Changes to an antibody Fv modelled against a Micromonosporaceae phosphopantetheine-binding protein

The target is a phosphopantetheine-binding protein from Micromonosporaceae, possibly a single domain of it: MSHWIESLFTGLLPEATIAAAVADYPAYRDVDLAELGLESLATMQIAIRMTELFNYEIDYEAFTIGALQTLGGIERQLGLALTEV

The starting Fv, with heavy chain (HC) and light chain (LC) each numbered sequentially: VH: EVQLQESGPSLVKPSQTLSLTCSVTGDSSPNLPLSWIRKFPGNKLEYMGYILFDKPLYYHPSLKSRISITRDTSKNQYYLQLNSVTTEDTATYYCARRSLKYWGQGTSVTVSS VL: DIVLTQSPATLSVTPGDSVSLSCRASQSIDDNLHWYQQKSHESPRLLIKYASQSLSGIPSRFSGSGSGTDFTLSINSVETEDFGMYFCQQSLQFPRTFGGGTKLEIK

Modelled complex:
Amino acid sequence: MSHWIESLFTGLLPEATIAAAVADYPAYRDVDLAELGLESLATMQIAIRMTELFNYEIDYEAFTIGALQTLGGIERQLGLALTEV
Amino acid sequence: EVQLQESGPSLVKPSQTLSLTCSVTGDSSPNLPLSWIRKFPGNKLEYMGYILFDKPLYYHPSLKSRISITRDTSKNQYYLQLNSVTTEDTATYYCARRSLKYWGQGTSVTVSS
Amino acid sequence: DIVLTQSPATLSVTPGDSVSLSCRASQSIDDNLHWYQQKSHESPRLLIKYASQSLSGIPSRFSGSGSGTDFTLSINSVETEDFGMYFCQQSLQFPRTFGGGTKLEIK
């Protein structure tokens, strides 16, 4: 399985941007994904991919679109969806 | 650590072109966006636009006919060009990185005869 | 364009007071609201991102709250270095827009 950033963003961000974000995650972690070229409607597609690929369960009472506006926000959401061991 | 520094002329005559440079250090990724913002007298802030790689992806509609944002990849430098300036373009100009988390010190530009 | 209206325009306080600064958006922006401090002759400094998220290196006396259209920056026990301008900024859409600012000054 490819990196979670690759899995979620293929076809939605340029491949060079995806590769750079994987290679230098700290520099990209807090950058607004819209400024990296993510289209406004793609946020819902990201949420769908999170459910399909990572068994993510949306907490509709706590869910905000802002939690998915950066890679750091998405990472935090995936950490909550991944099994606590 | 990320550091940004704006440079350019402090005085420009009306109808001329304003040209500014933003030098970036401590942030080696060319794939990060770089934004330009200006602050008018009276503390009004205006987001002017940004560039990703070599492509300006957004310009403020009021500036679209006059603005150019470019970069030199070999020098990690970014450029703002604003054509046909008027006294209403008098402002402090900033560059910013990582979704406006890091700002340069600003460079004050006066447009006056 | 999304208009951000900050109030009050000026807030005069004594060091040690606790204060709240308001930012109201012309339409819902969910939590896409960020707070900046700008002191004289300095560049803006990001204090709070996404309405309420803290940042490393920002004193804990700064906190943010709100969502939708009404947002608040709170400063618990103002210190002398806190005087200056405070701006809100929205990131829901382009153009990114800023509020007109609140000047925090010594009484």

All structures and binding effects here are model predictions, so experiments might show something different.

The first variant is LC p.Asp31Asn in CDR-L1, and predicted binding is essentially unchanged. The aspartate only grazes target Thr64 and Gly66, and the asparagine is just as loosely placed by Gly66 and Gln69. With so little contact, the charge seems to matter little. The starting sequence remains the working design.

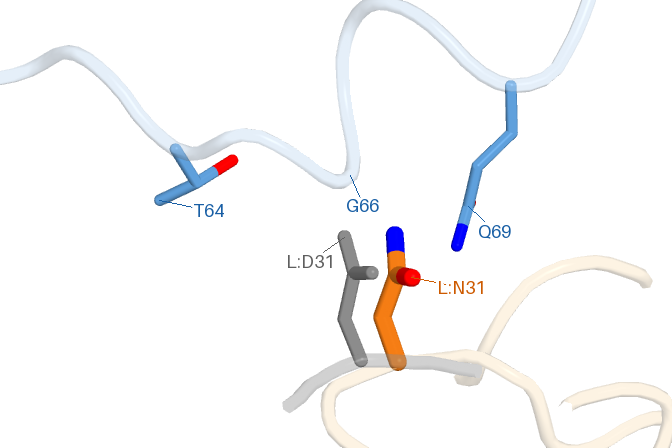
LC p.Asp31Asn beside target Thr64, Gly66 and Gln69, with the old side chain gray, the new one orange and target residues blue. In every panel, a dashed line is a polar contact in that particular model; only those that persist from model to model count as bonds in the text.

Next, HC p.Asn31Leu in CDR-H1 is paired with HC p.Arg98Val in CDR-H3. Predicted binding is reduced. In the working design, Asn31 rests against target Ala20 and Tyr28, and Arg98 against Ala27 and Val31. Valine may be too short to replace arginine's reach, but the variant has no reliable pose and the changes cannot be separated. Neither is kept.

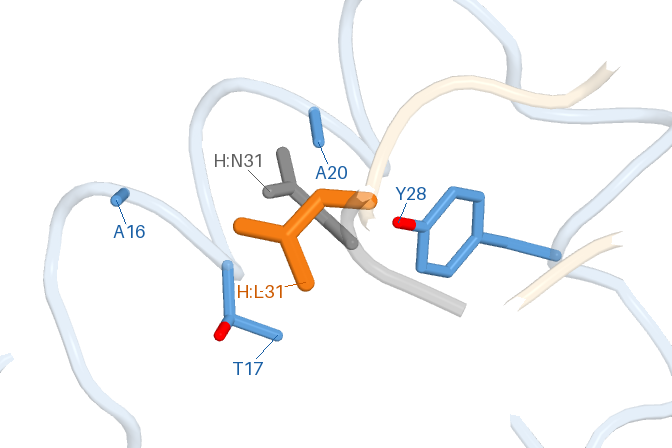
HC p.Asn31Leu with target Ala16, Thr17, Ala20 and Tyr28.

Combining HC p.Leu52Tyr in CDR-H2 with LC p.Arg96Ser in CDR-L3 is predicted to be severely damaging. HC Leu52 makes a hydrophobic contact with target Leu36, while LC Arg96 forms salt bridges with target Asp32 and Glu35. Serine cannot balance those acids, and tyrosine may crowd the leucine's site. Either could explain the result, and no dependable complex emerges to settle it. Both original residues stay.

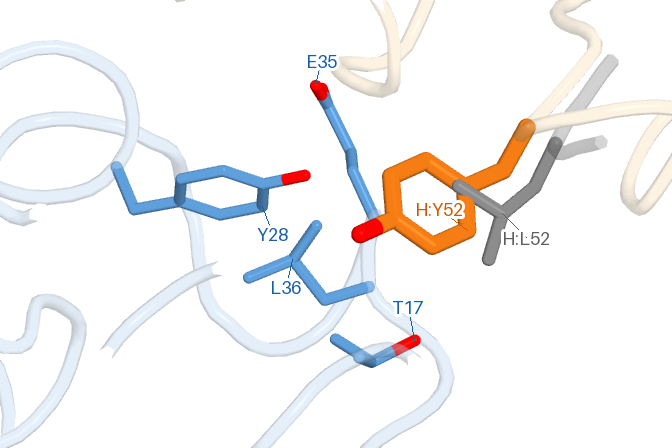
HC p.Leu52Tyr, overlaid on the earlier design's pose, with target Thr17, Tyr28, Glu35 and Leu36.

For HC p.Ser29Ala with HC p.Leu32Lys, both in CDR-H1, the predicted effect is strongly negative. Ser29 touches and hydrogen-bonds to target Tyr28, and Leu32 lies against Ala27 and Tyr28. The variant's placement is uncertain, but alanine lacks the hydroxyl and lysine brings charge to a largely nonpolar contact, so both plausibly disturb the hold on this tyrosine. The pair is discarded.

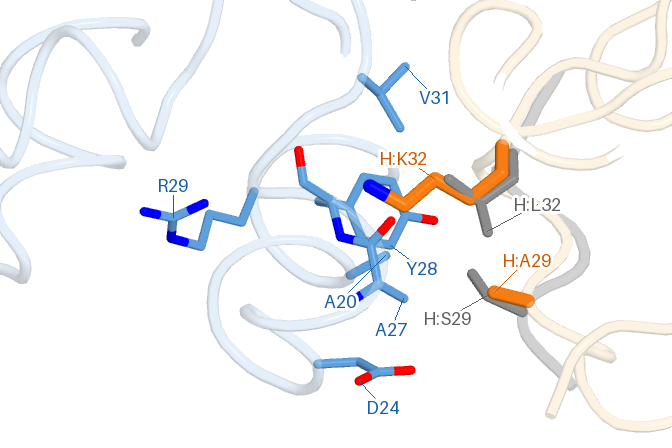
HC p.Ser29Ala and p.Leu32Lys, overlaid on the earlier design's pose, near target Ala20, Asp24, Ala27, Tyr28, Arg29 and Val31.

HC p.Ser99Glu, alone in CDR-H3, sharply reduces predicted binding. The serine hydrogen-bonds to the backbone of target Asp32 and to Glu35. Glutamate has no hydroxyl to donate a hydrogen bond, and it would bring a longer, negative side chain among acidic residues. This is an inference from the old contacts, since the variant cannot be placed with confidence. Ser99 stays.

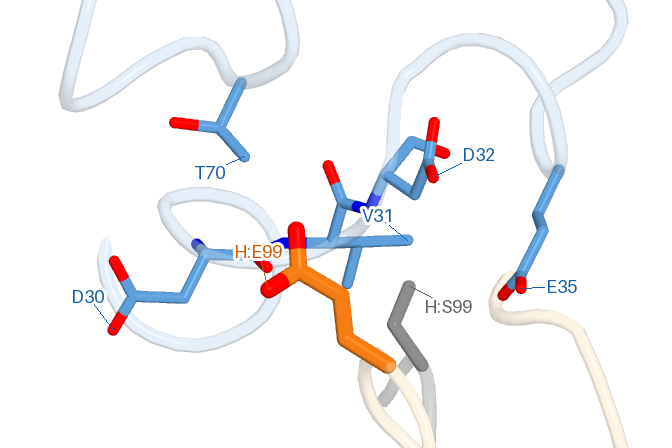
HC p.Ser99Glu, overlaid on the earlier design's pose, with target Asp30, Val31, Asp32, Glu35 and Thr70.

LC p.Asp31Asn now returns alongside its neighbour LC p.Asn32Val, and predicted binding is improved. Valine trades a hydrogen bond to target Gln69 for packing against that residue. LC Asn31 now sits against target Thr64, hydrogen-bonding to it and to the Gly66 backbone, while LC Asp30 gains contact with target Ile65 and a hydrogen bond to its backbone. Further away, HC Ser28 picks up a hydrogen bond to target Asp24, although HC Asn31 loosens from Tyr28 and LC Tyr50 leaves Thr70.

Since p.Asp31Asn did little alone, the valine probably helps CDR-L1 settle against the start of this target helix. Both changes enter the working design.

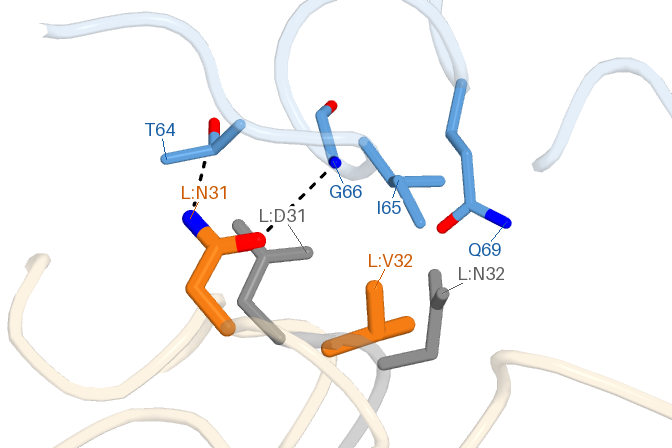
LC p.Asp31Asn and p.Asn32Val with target Thr64, Ile65, Gly66 and Gln69.

On that background, HC p.Ser99Ala is predicted to be highly damaging. Alanine rests against target Asp30, and the serine's hydrogen bonds to Asp32 and Glu35 are gone. HC Pro33 also loses target Leu36, and HC Tyr50 loses its hydrogen bond to the target Ala34 backbone. New contacts elsewhere do not compensate. Alanine adds neither bulk nor charge, which points to the hydroxyl itself as the important feature. The serine is retained.

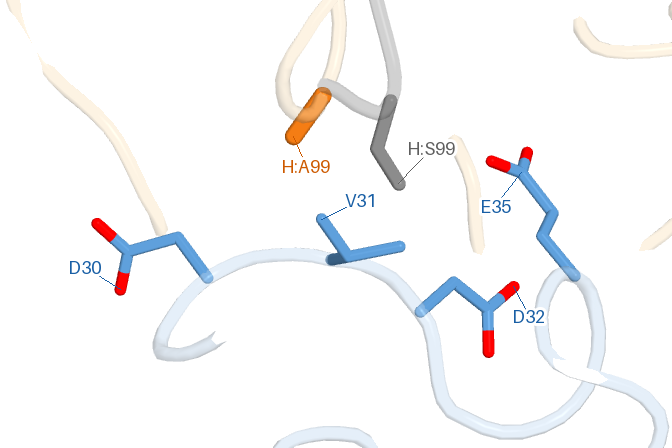
HC p.Ser99Ala with target Asp30, Val31, Asp32 and Glu35.

LC p.Leu92Val in CDR-L3 is predicted to be tolerated, with no clear gain or loss. Leucine reaches target Ile65, whereas the shorter valine merely brushes Gln69. That hydrophobic contact therefore looks dispensable here, and the working design keeps its leucine.

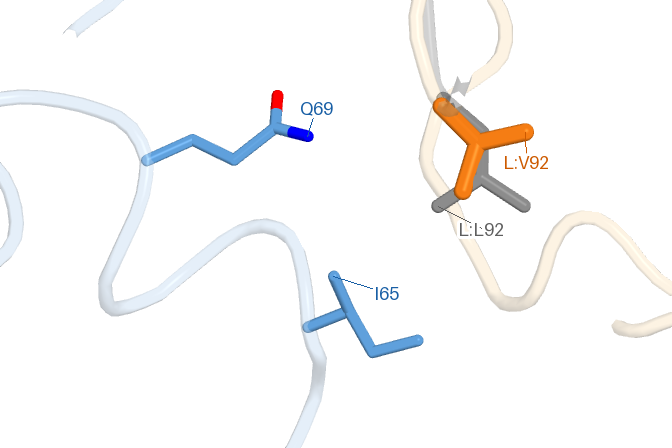
LC p.Leu92Val with target Ile65 and Gln69.

With HC p.Asn31Gly, the predicted effect is positive. The asparagine has only a glancing contact with target Tyr28 in the working design, while glycine hydrogen-bonds to that tyrosine through its backbone. Glycine allows backbone angles that other residues find costly, which may let CDR-H1 fit around Tyr28 more closely. The hydrogen bond from HC Ser28 to target Asp24 is lost, but the change is carried forward.

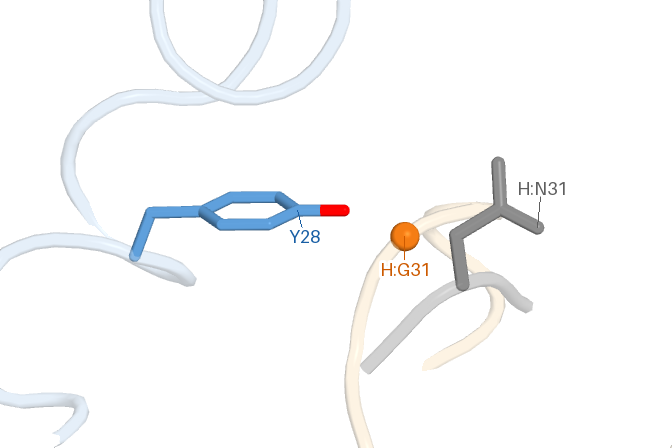
HC p.Asn31Gly beside target Tyr28.

The variant joining HC p.Lys101Arg in CDR-H3 with LC p.Gln53Glu in CDR-L2 is superior by the score. Neither lysine nor arginine at HC 101 has a lasting target contact. LC Gln53 has none either, and the glutamate only just reaches target Arg76. Attraction between those opposite charges could help, but such thin contacts do not really explain the result, and neither change can take the credit alone. Both join the working design.

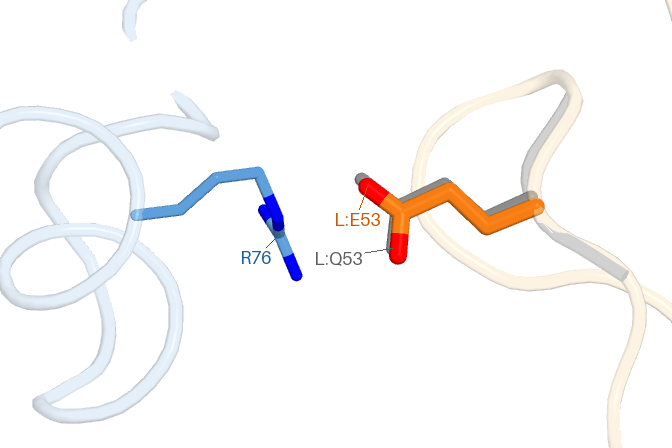
LC p.Gln53Glu near target Arg76.

HC p.Gly31Met together with HC p.Leu57Ser in CDR-H2 leaves predicted binding about the same. Methionine lies across target Ala16, Ala20 and Tyr28, but the backbone hydrogen bonds from HC 31 and HC Leu32 to Tyr28 disappear. New hydrophobic packing may roughly repay the lost polar contacts. At HC 57, leucine only skims target Gly37 and serine makes no consistent contact. The working design is left as it is.

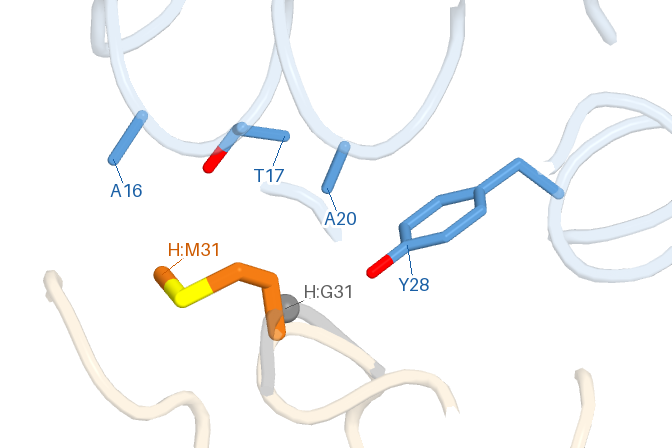
HC p.Gly31Met with target Ala16, Thr17, Ala20 and Tyr28.

HC p.Gly31Asn with LC p.Asn31Asp restores the starting residue at both positions, and predicted binding is reduced. HC Asn31 touches target Thr17, Ala20 and Tyr28, but the backbone hydrogen bonds from HC 31 and HC Leu32 to Tyr28 are again lost. LC Asp31 keeps the same contacts with target Thr64 and Gly66 that asparagine makes. Given the earlier result for glycine alone, the HC change is the likelier cause, though an effect of the LC charge cannot be excluded. Neither reversal is adopted.

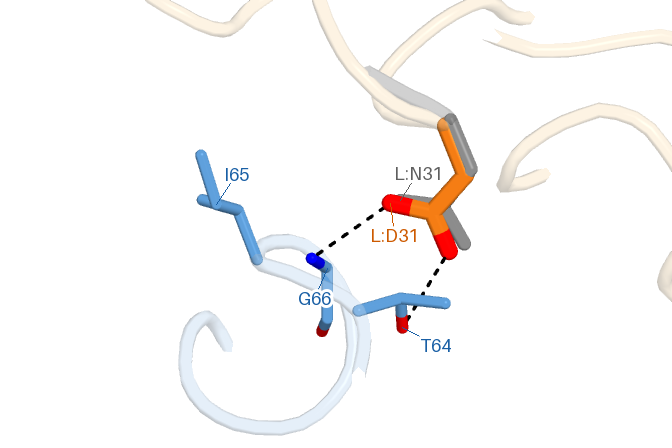
LC p.Asn31Asp with target Thr64, Ile65 and Gly66.

Taken alone, LC p.Val32Asn has a strongly negative predicted effect. Asparagine recovers the hydrogen bond to target Gln69 but gives up valine's packing against Ile65 and Gln69. LC Asp30 also comes away from target Thr64 and Ile65, losing its hydrogen bond to the Ile65 backbone. LC Tyr50 regains target Thr70, evidently to little benefit. This variant isolates the valine's value and suggests that a compact nonpolar side chain here seats the neighbouring loop residues too. Val32 stays.

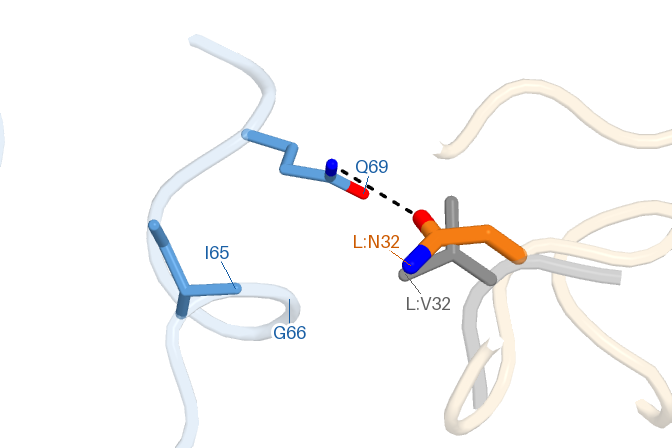
LC p.Val32Asn with target Ile65, Gly66 and Gln69.

The pairing of HC p.Leu57Thr with HC p.Ser99Gly is far inferior by the score. No trustworthy pose is obtained. Leu57 is marginal, lying loosely by target Gly37, and its replacement was part of a neutral variant earlier. Glycine at HC 99, like alanine and glutamate, lacks the hydroxyl that engages target Asp32 and Glu35, making it the stronger suspect. Both changes are dropped.

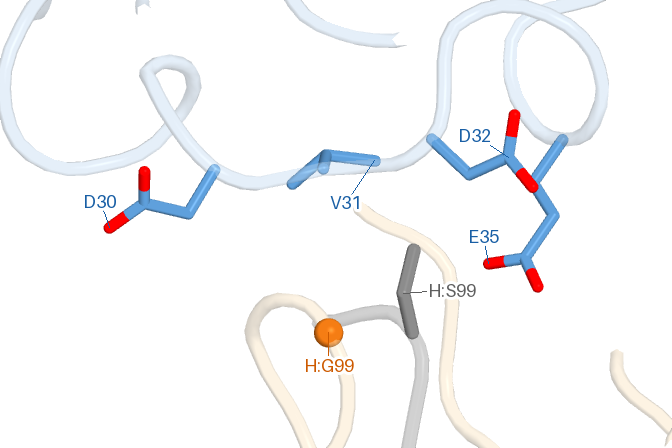
HC p.Ser99Gly with target Asp30, Val31, Asp32 and Glu35.

HC p.Pro33Val in CDR-H1 greatly reduces predicted binding. The proline ring nestles against target Val31, Glu35 and Leu36, while the valine variant yields no convincing complex. Valine is similar in size and also nonpolar, so proline's shape or its restraint on the loop backbone is probably what counts. The working design keeps Pro33.

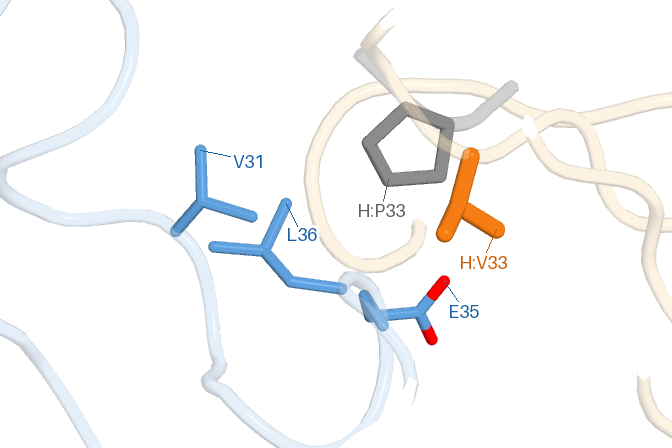
HC p.Pro33Val with target Val31, Glu35 and Leu36.

LC p.Asp30Tyr in CDR-L1 with LC p.Ser91Lys in CDR-L3 is predicted to be very damaging. Tyrosine still touches target Ile65 but loses aspartate's contact with Thr64 and its hydrogen bond to the Ile65 backbone. LC Asn31 also loses Thr64, HC Leu32 loses its backbone hydrogen bond to target Tyr28, and LC Lys49 ends up near the like-charged target Arg29. Lysine at LC 91 stays as loosely associated with target Asp32 and Gln69 as serine, forming no salt bridge. The bulky ring may unseat CDR-L1, although the lysine could contribute too. Neither is kept.

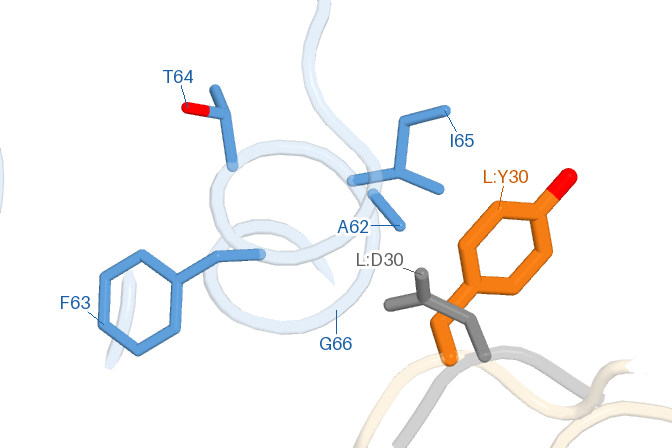
LC p.Asp30Tyr with target Ala62, Phe63, Thr64, Ile65 and Gly66.

The best design overall carries HC p.Asn31Gly and p.Lys101Arg with LC p.Asp31Asn, p.Asn32Val and p.Gln53Glu. Its predicted binding is greatly improved over the start, and its interface is modelled with confidence. Its sequence is: VH: EVQLQESGPSLVKPSQTLSLTCSVTGDSSPGLPLSWIRKFPGNKLEYMGYILFDKPLYYHPSLKSRISITRDTSKNQYYLQLNSVTTEDTATYYCARRSLRYWGQGTSVTVSS VL: DIVLTQSPATLSVTPGDSVSLSCRASQSIDNVLHWYQQKSHESPRLLIKYASESLSGIPSRFSGSGSGTDFTLSINSVETEDFGMYFCQQSLQFPRTFGGGTKLEIK

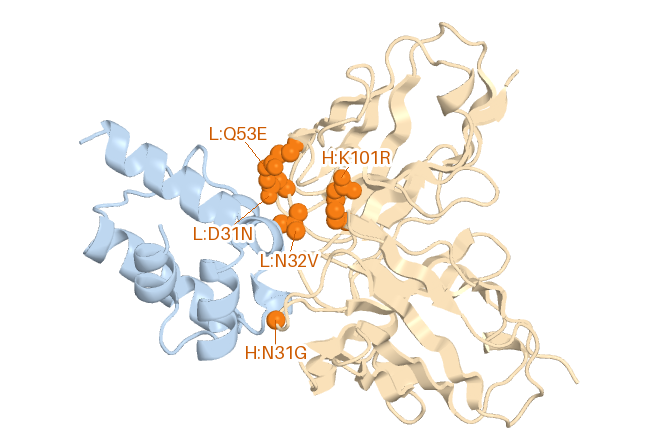
The whole final complex, with the target pale blue, the binder pale orange and side chains that differ from the start as orange spheres.

Around target Asp32 and Glu35, the predictions favor a small hydroxyl side chain at HC 99, with LC Arg96 supplying positive charge. Nearby, target Val31 and Leu36 take nonpolar partners, especially HC Pro33, supported by HC Leu52 and Arg98. At target Tyr28, they favor HC Ser29 and Leu32 with glycine at HC 31, where methionine may be an alternative. Apart from Ser99, Pro33 and Gly31, support for these residues comes only from contacts and paired changes.

Along target Thr64 to Gln69, the predictions favor compact, nonpolar valine at LC 32, with small polar residues at LC 30 and 31 to hydrogen-bond to the exposed backbone. Glutamate at LC 53 near target Arg76, paired with HC Arg101, is favored for less clear reasons, while LC 92 and HC 57 appear more forgiving. The changes to avoid, by these predictions, are removing the HC 99 hydroxyl, replacing HC Pro33, returning asparagine to LC 32 or HC 31, and probably adding charge at HC 32 or bulk at LC 30.